The site on the nickel-type superoxide dismutase maturation protease posed a mixed chemical problem. Its strands and loops carried many positively charged arginines, interspersed with tryptophans, leucines and a methionine, so a binder had to accommodate charged and nonpolar groups side by side.

Target sequence: MAGGKAVSRWRLPWGMADVSGGSMLPNLADGERVLVRYRARVRPGDVVLAVRPDRPDVLMFKRAVRRDPEGWWVLGDQPYRSTDSREFGPVPDGLVLARALLVRRRKRWSRIGTDNPFEG

Starting 80-residue minibinder: DEDEFDELEDDLSDEELKEVAKIYFKRSLEKFLEDDEDFDEDEKKYSKKEIKEQLEDMKEFADDFGIDDELYNKAYKKLQ

In silico complex, binder last:
């Protein structure tokens, strides 16, 4: 689980996180593993690993849609399965931990898809 | 510079991105091995155990992308 294990950011600027739930369907599915880059620059359209601001013990993958003054407005790719900025507002920069780069699906690595009406 | 990597990333094909990620990971391990830093300076945020777990999580990536076992094992050994 990517959650509560204080993700190590110090010497190894990369890591792996597991996808939990369906909020990023069809682009990330439950049980898939994602290569992330910690402290990477985030741009609209990027998928991020972030701390849920209303539940600090919960990590999430969401798509960063736009930069607001208070932080990133993030949405799940599957709007009917996602609790996101529509519920908790923008995610402050300090809570956006990493940018997702590649997903491992069926032992194959690929770029994360953008099948989503929201673009950065 | 990480900003340069981020801008390059957008222009890459999927296969090119995988190769760059492999190179970046390899360089990160090499830098980690070159760093003779005392863990006491870094304990404010990280422990040896946490870094070891991070490295273990990356084993699957390292194997899939053909990262030299010797390089990975040296990094792992430094954390014992």

All structures and effects on binding described here were computed, not measured. Each design was made from the running best and compared with it. Residues belong to the binder unless identified as the target's.

The glutamate 60 to tyrosine variant was predicted to bind worse and was dropped. On helix 3, Glu60 had formed salt bridges with target Arg33 and Arg104. Neutral tyrosine cannot form these, which may explain why the variant could not be placed reliably on the target.

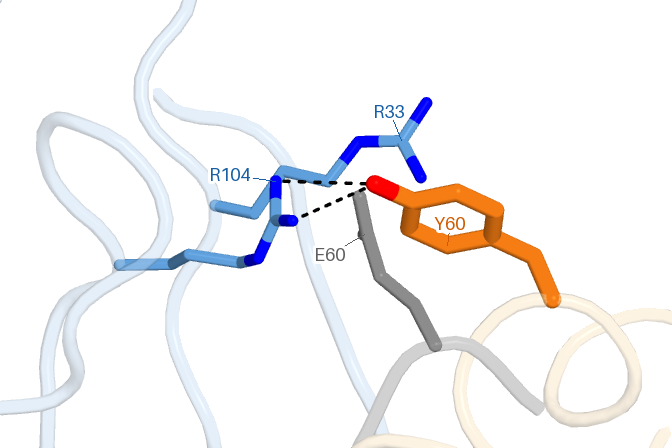
Glutamate 60 to tyrosine beside target Arg33 and Arg104, with the old side chain gray, the new one orange and target residues blue. Throughout, dashed lines are the polar contacts of just the one model drawn; only those that persist from model to model count as bonds in the text.

Lysine 18 to valine with glutamate 43 to glycine gave a gain in predicted affinity, and both were carried forward. On helix 2, Val18 kept the lysine's packing against target Leu102 and Trp109 but gave up its hydrogen bond to the latter's backbone. Loop residue Glu43 had lacked a stable partner, whereas the Gly43 backbone hydrogen-bonded to target Arg9. Either a nonpolar match or a more flexible loop could have helped.

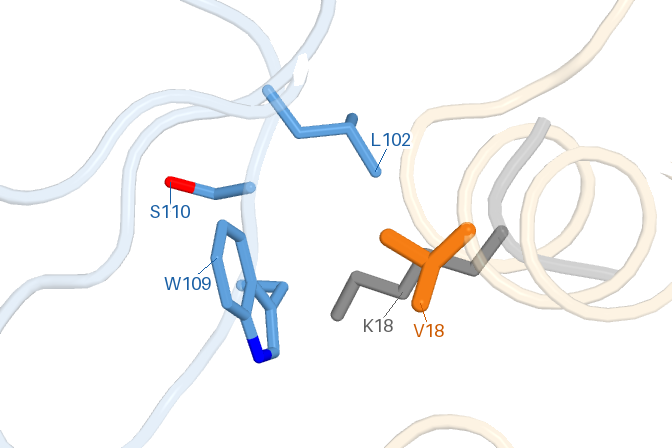
Lysine 18 to valine beside target Leu102, Trp109 and Ser110.

Lysine 45 to glutamate, glutamine 54 to tryptophan and methionine 58 to glutamate rendered the binder far less potent in prediction. No dependable binding geometry emerged. Lys45 had only grazed the target, but on helix 3 Gln54 had hydrogen-bonded to the backbone of target Leu12 and Trp14, and Met58 had rested against target Met16. Losing those bonds and charging a nonpolar contact were both plausible costs.

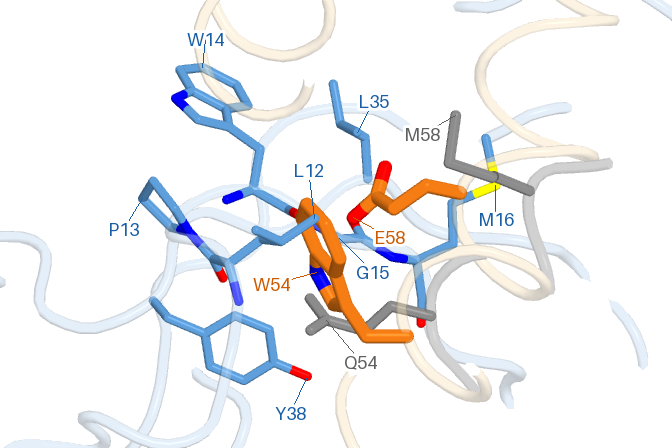
Glutamine 54 to tryptophan and methionine 58 to glutamate, overlaid on the earlier pose, with target Leu12, Trp14 and Met16.

The variant combining aspartate 10 to serine and leucine 17 to serine was set aside as a weaker predicted binder. Ser10 lost the aspartate's salt bridge with target Arg43. Ser17 still touched target Arg111 but no longer reached target Leu102, consistent with its shorter, polar side chain.

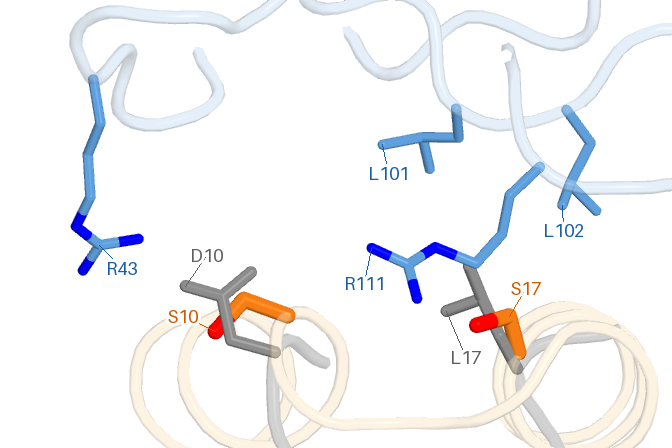
Aspartate 10 to serine and leucine 17 to serine, with target Arg43, Leu102 and Arg111.

Glutamine 54 to tryptophan, aspartate 57 to phenylalanine and aspartate 64 to valine brought a large loss of predicted affinity. The complex could not be modelled with confidence. Asp57 had made little contact, but Asp64 had paired with target Arg104 and hydrogen-bonded to target Trp109. Valine can do neither, and the bonds from Gln54 to the target backbone were presumably lost too.

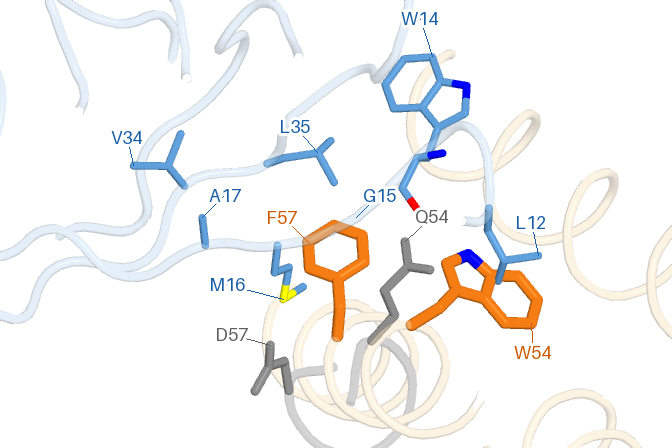
Glutamine 54 to tryptophan and aspartate 57 to phenylalanine, overlaid on the earlier pose, with target Leu12, Trp14 and Met16.

Valine 18 to glutamate, glycine 43 to serine and glutamine 54 to isoleucine were predicted to make the binder much less potent. Its placement was uncertain. Glu18 would bring charge against target Leu102 and Trp109, Ser43 might restrict the loop near target Arg9, and the Ile54 side chain could offer no hydrogen bonds.

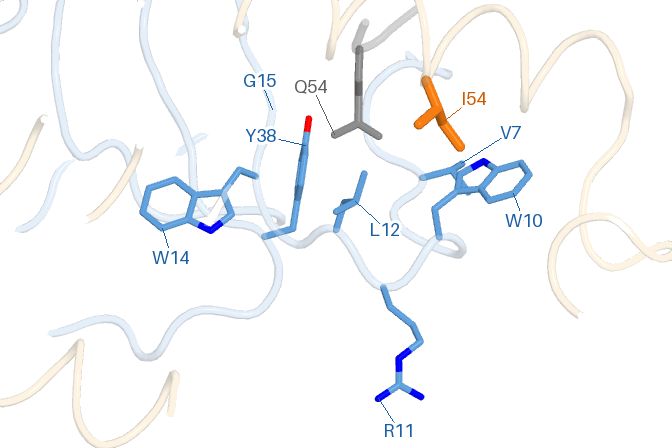
Glutamine 54 to isoleucine beside target Arg11, Leu12 and Trp14.

The alanine 75 to leucine variant was predicted to bind better and became the running best. Neither side chain at this helix 4 position made lasting contact with the target. Elsewhere, Leu17 gained packing against target Leu101 and Glu50 left target Trp10. The contacts did not clearly explain the gain, though leucine may have steadied the binder's fold.

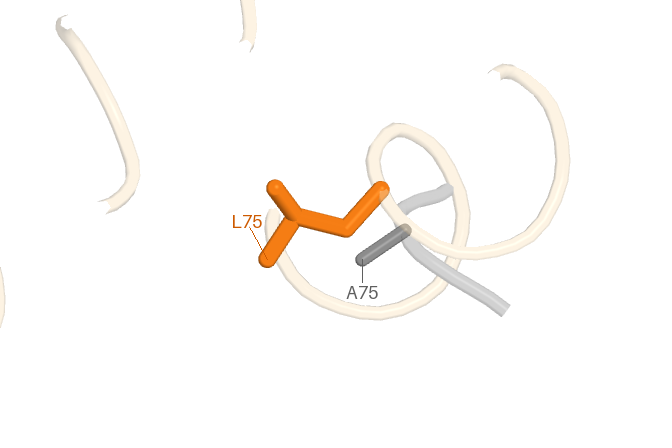
Alanine 75 to leucine, with no target residue near enough to draw.

Glutamate 9 to tyrosine, serine 13 to tryptophan and isoleucine 51 to lysine caused a steep fall in predicted affinity. The binder moved on the target. On helix 1, Tyr9 traded a salt bridge with target Arg99 for packing against it and target Leu101, plus new hydrogen bonds. Trp13, like the serine, only brushed target Arg111, and Lys51 lost the isoleucine's contact with target Leu12. The added contacts apparently did not offset the losses.

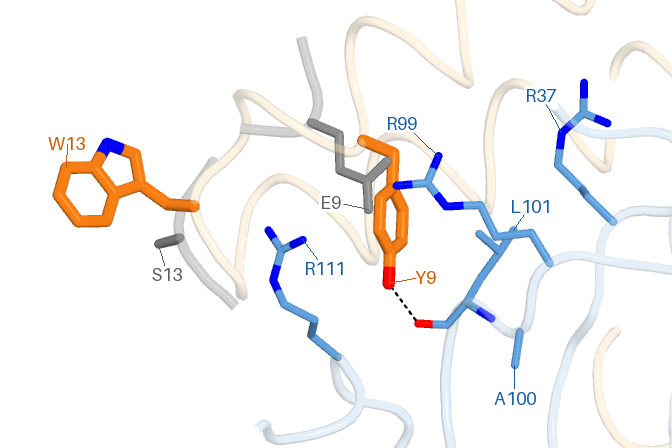
Glutamate 9 to tyrosine and serine 13 to tryptophan, with target Arg99, Leu101 and Arg111.

Lysine 74 to glutamate left the binder about equally potent in prediction and was not retained. Neither residue engaged the target from helix 4, suggesting that negative charge away from the interface offered little, even against so many arginines.

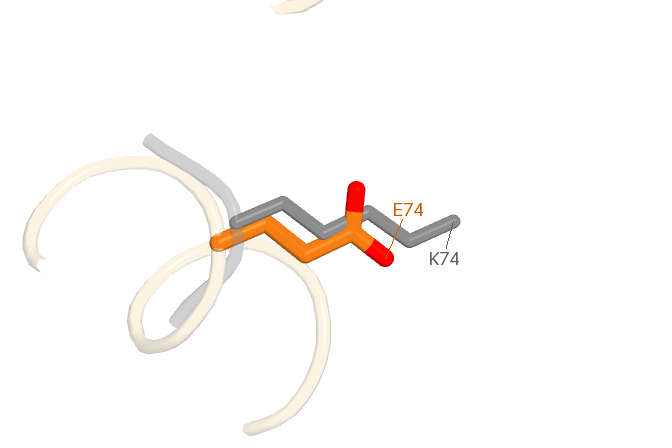
Lysine 74 to glutamate, with no target residue near enough to draw.

The variant with glutamate 9 to aspartate and valine 18 to aspartate was dropped, with far worse predicted binding. No reliable complex was obtained. The shorter Asp9 may have reached target Arg99 poorly, while Asp18 would set a carboxylate against the nonpolar target residues Leu102 and Trp109.

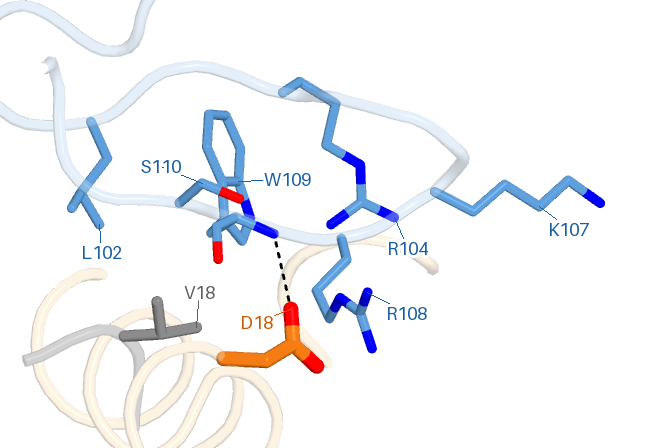
Valine 18 to aspartate beside target Leu102, Arg104 and Trp109.

Isoleucine 51 to tyrosine gave a loss of predicted affinity. On helix 3, Ile51 had nestled against target Leu12, whereas Tyr51 lay against target Trp10 and hydrogen-bonded to the backbone of target Arg11. Meanwhile, Ser47 and Gln54 lost hydrogen bonds to the backbone of target Trp10 and Leu12, respectively, so the larger ring probably disturbed its neighbours' fit.

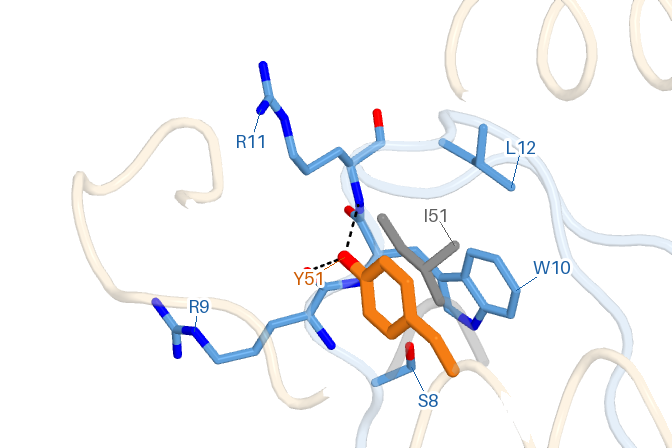
Isoleucine 51 to tyrosine beside target Trp10, Arg11 and Leu12.

Leucine 29 to alanine rendered the binder far less potent in the model. Leu29, on helix 2, had only skimmed target Leu12, and Ala29 made no stable contact. Yet the binder shifted, separating Leu17 from target Leu101 and Arg111, and Val18 from target Leu102. The leucine may therefore have supported the shape of the binding face.

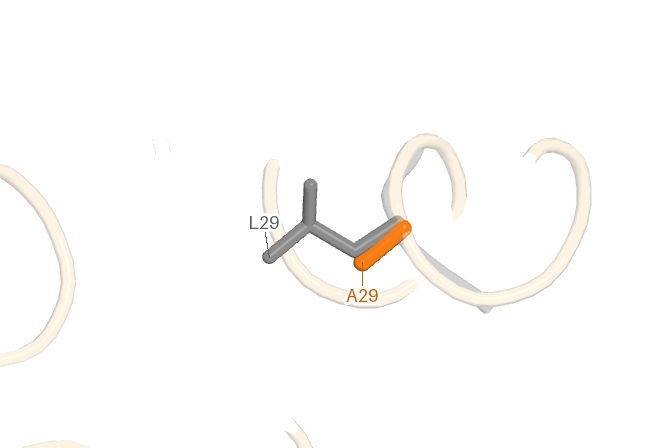
Leucine 29 to alanine, with the old binder overlaid on the new pose and no target residue near enough to draw.

The variant pairing glutamate 50 to aspartate with phenylalanine 61 to glutamine was predicted to bind far worse and was discarded. The shorter Asp50 lost a salt bridge with target Arg11. On helix 3, Phe61 had contacted target Met16, Arg33, Arg104 and Trp109, whereas Gln61 met only target Gly15 in a displaced complex. Either loss could have contributed.

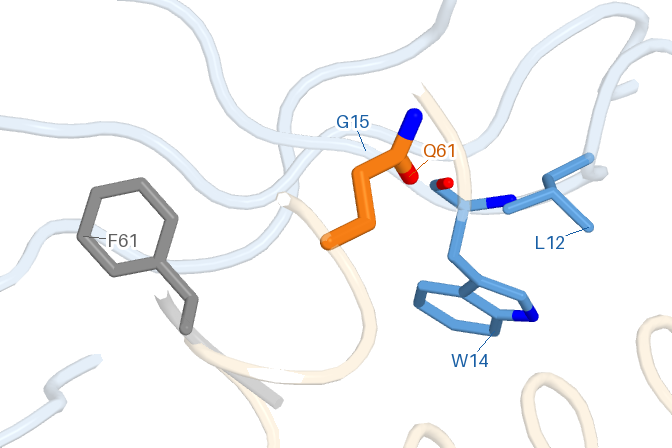
Phenylalanine 61 to glutamine, with the old binder overlaid on the new pose, beside target Leu12, Trp14 and Gly15.

Lysine 45 to aspartate, phenylalanine 61 to isoleucine and phenylalanine 65 to methionine produced a large loss of predicted affinity. Asp45 gave up the lysine's packing against target Trp10. Ile61 and Met65 both still touched target Trp109, but the former lost target Arg33 and the latter target Met16 and Leu35. Reduced packing was a possible cause, although no single substitution could be blamed.

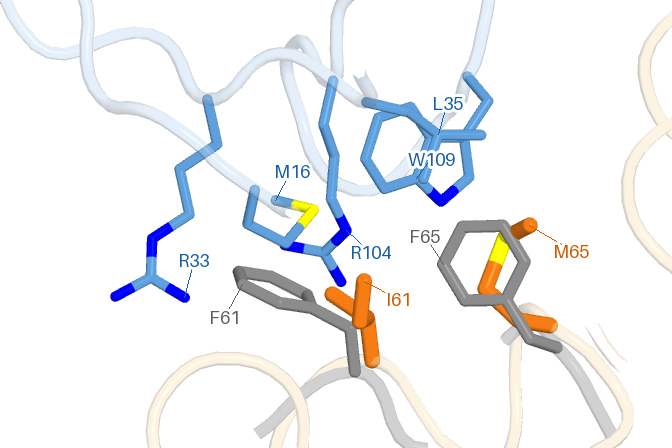
Phenylalanine 61 to isoleucine and phenylalanine 65 to methionine, with target Met16, Arg33, Leu35 and Trp109.

Phenylalanine 5 to tryptophan, glutamate 9 to aspartate and phenylalanine 65 to isoleucine were predicted to leave the binder much less potent. As the binder repositioned, Trp5 lost the phenylalanine's contact with target Leu101, and Ile65 did not reach target Met16. Asp9 paired with target Arg37 in place of target Arg99, suggesting that the acid's length influenced which arginine it engaged.

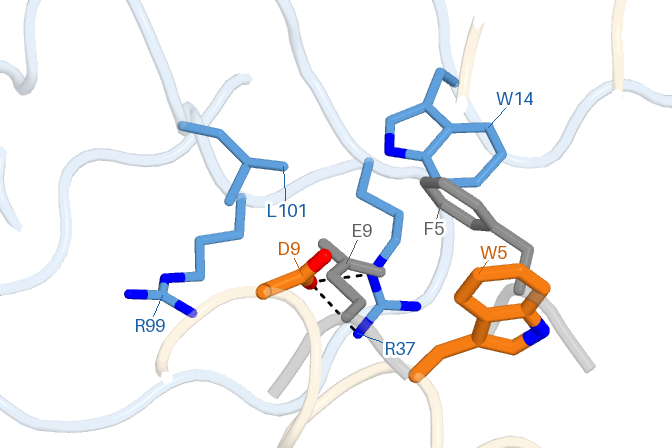
Glutamate 9 to aspartate and phenylalanine 5 to tryptophan, with the old binder overlaid on the new pose, beside target Trp14, Arg37, Arg99 and Leu101.

The variant carrying phenylalanine 5 to isoleucine, aspartate 6 to leucine and phenylalanine 65 to valine was predicted to bind better and was kept. Ile5 only grazed target Trp14, Arg37 and Leu101, where Phe5 had packed, and Val65 had no steady partner. Leu6 exchanged salt bridges with target Arg37 and Arg99 for packing against target Arg41 and Arg99, whose aliphatic stems can accept a nonpolar neighbour. The binder shifted, and the backbones of Glu9 and Ser13 gained hydrogen bonds to target Arg111. This rearrangement may have outweighed the lost contacts.

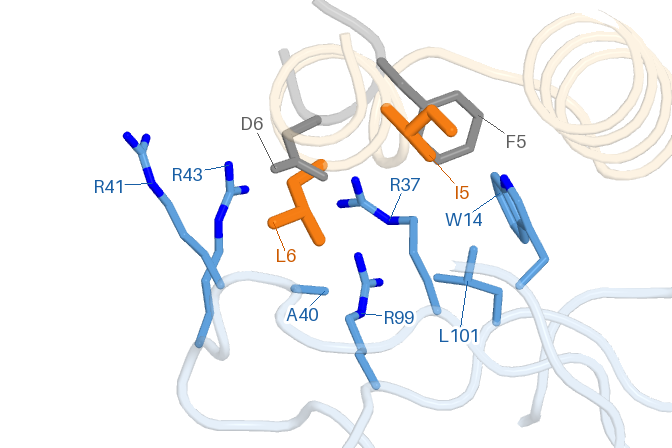
Aspartate 6 to leucine and phenylalanine 5 to isoleucine, with target Trp14, Arg37, Arg41 and Arg99.

Glutamine 54 to valine, aspartate 57 to valine and glutamate 60 to serine led to a large loss of predicted affinity. No trustworthy arrangement was found. Asp57 had bonded to target Arg33 through its backbone, which valine could in principle preserve. Likelier costs were the hydrogen bonds from Gln54 to the target backbone and the salt bridges from Glu60 to target Arg33 and Arg104.

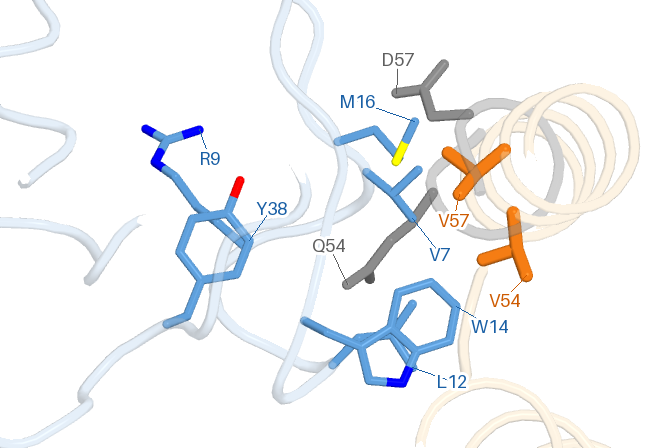
Glutamine 54 to valine and aspartate 57 to valine, with target Leu12, Trp14 and Met16.

The best design overall combined phenylalanine 5 to isoleucine, aspartate 6 to leucine, lysine 18 to valine, glutamate 43 to glycine, phenylalanine 65 to valine and alanine 75 to leucine. It was predicted to bind far better than the starting design, with a confidently modelled interface.

Final sequence: DEDEILELEDDLSDEELVEVAKIYFKRSLEKFLEDDEDFDEDGKKYSKKEIKEQLEDMKEFADDVGIDDELYNKLYKKLQ

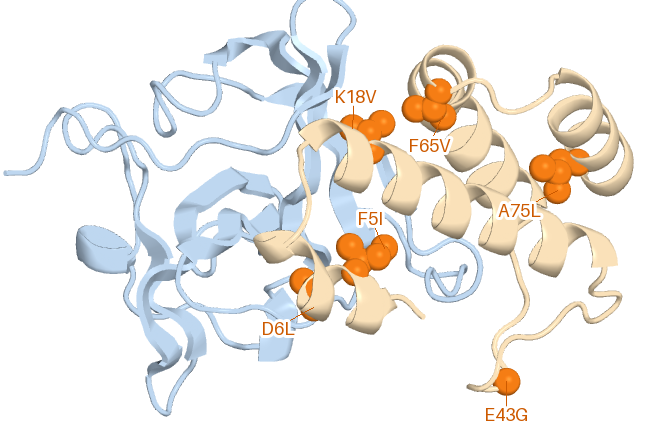
The final complex, with the target pale blue, the binder pale orange and side chains that differ from the start as orange spheres.

The predictions favored a binder that covered the target's nonpolar residues and paired acids with its arginines. Leu17 and Val18 covered target Leu102, Tyr24 and Phe25 met target Trp14, Ile51 and Leu55 met target Leu12, and Met58 and aromatic Phe61 shared target Leu35. Among the acids, Glu9 paired with target Arg99, Glu60 with target Arg33 and Arg104, and Asp64 with target Arg104. Gln54 supplied an amide for the target backbone, and leucine was preferred to alanine at positions 29 and 75 despite little or no direct contact.

Single substitutions argued against tyrosine at positions 51 and 60. The predictions also disfavored acids at position 18 and replacement of Glu9, Gln54 or Phe61, although that evidence came only from combined substitutions. By contrast, the acid at position 6 and the rings at positions 5 and 65 could give way together to aliphatic side chains.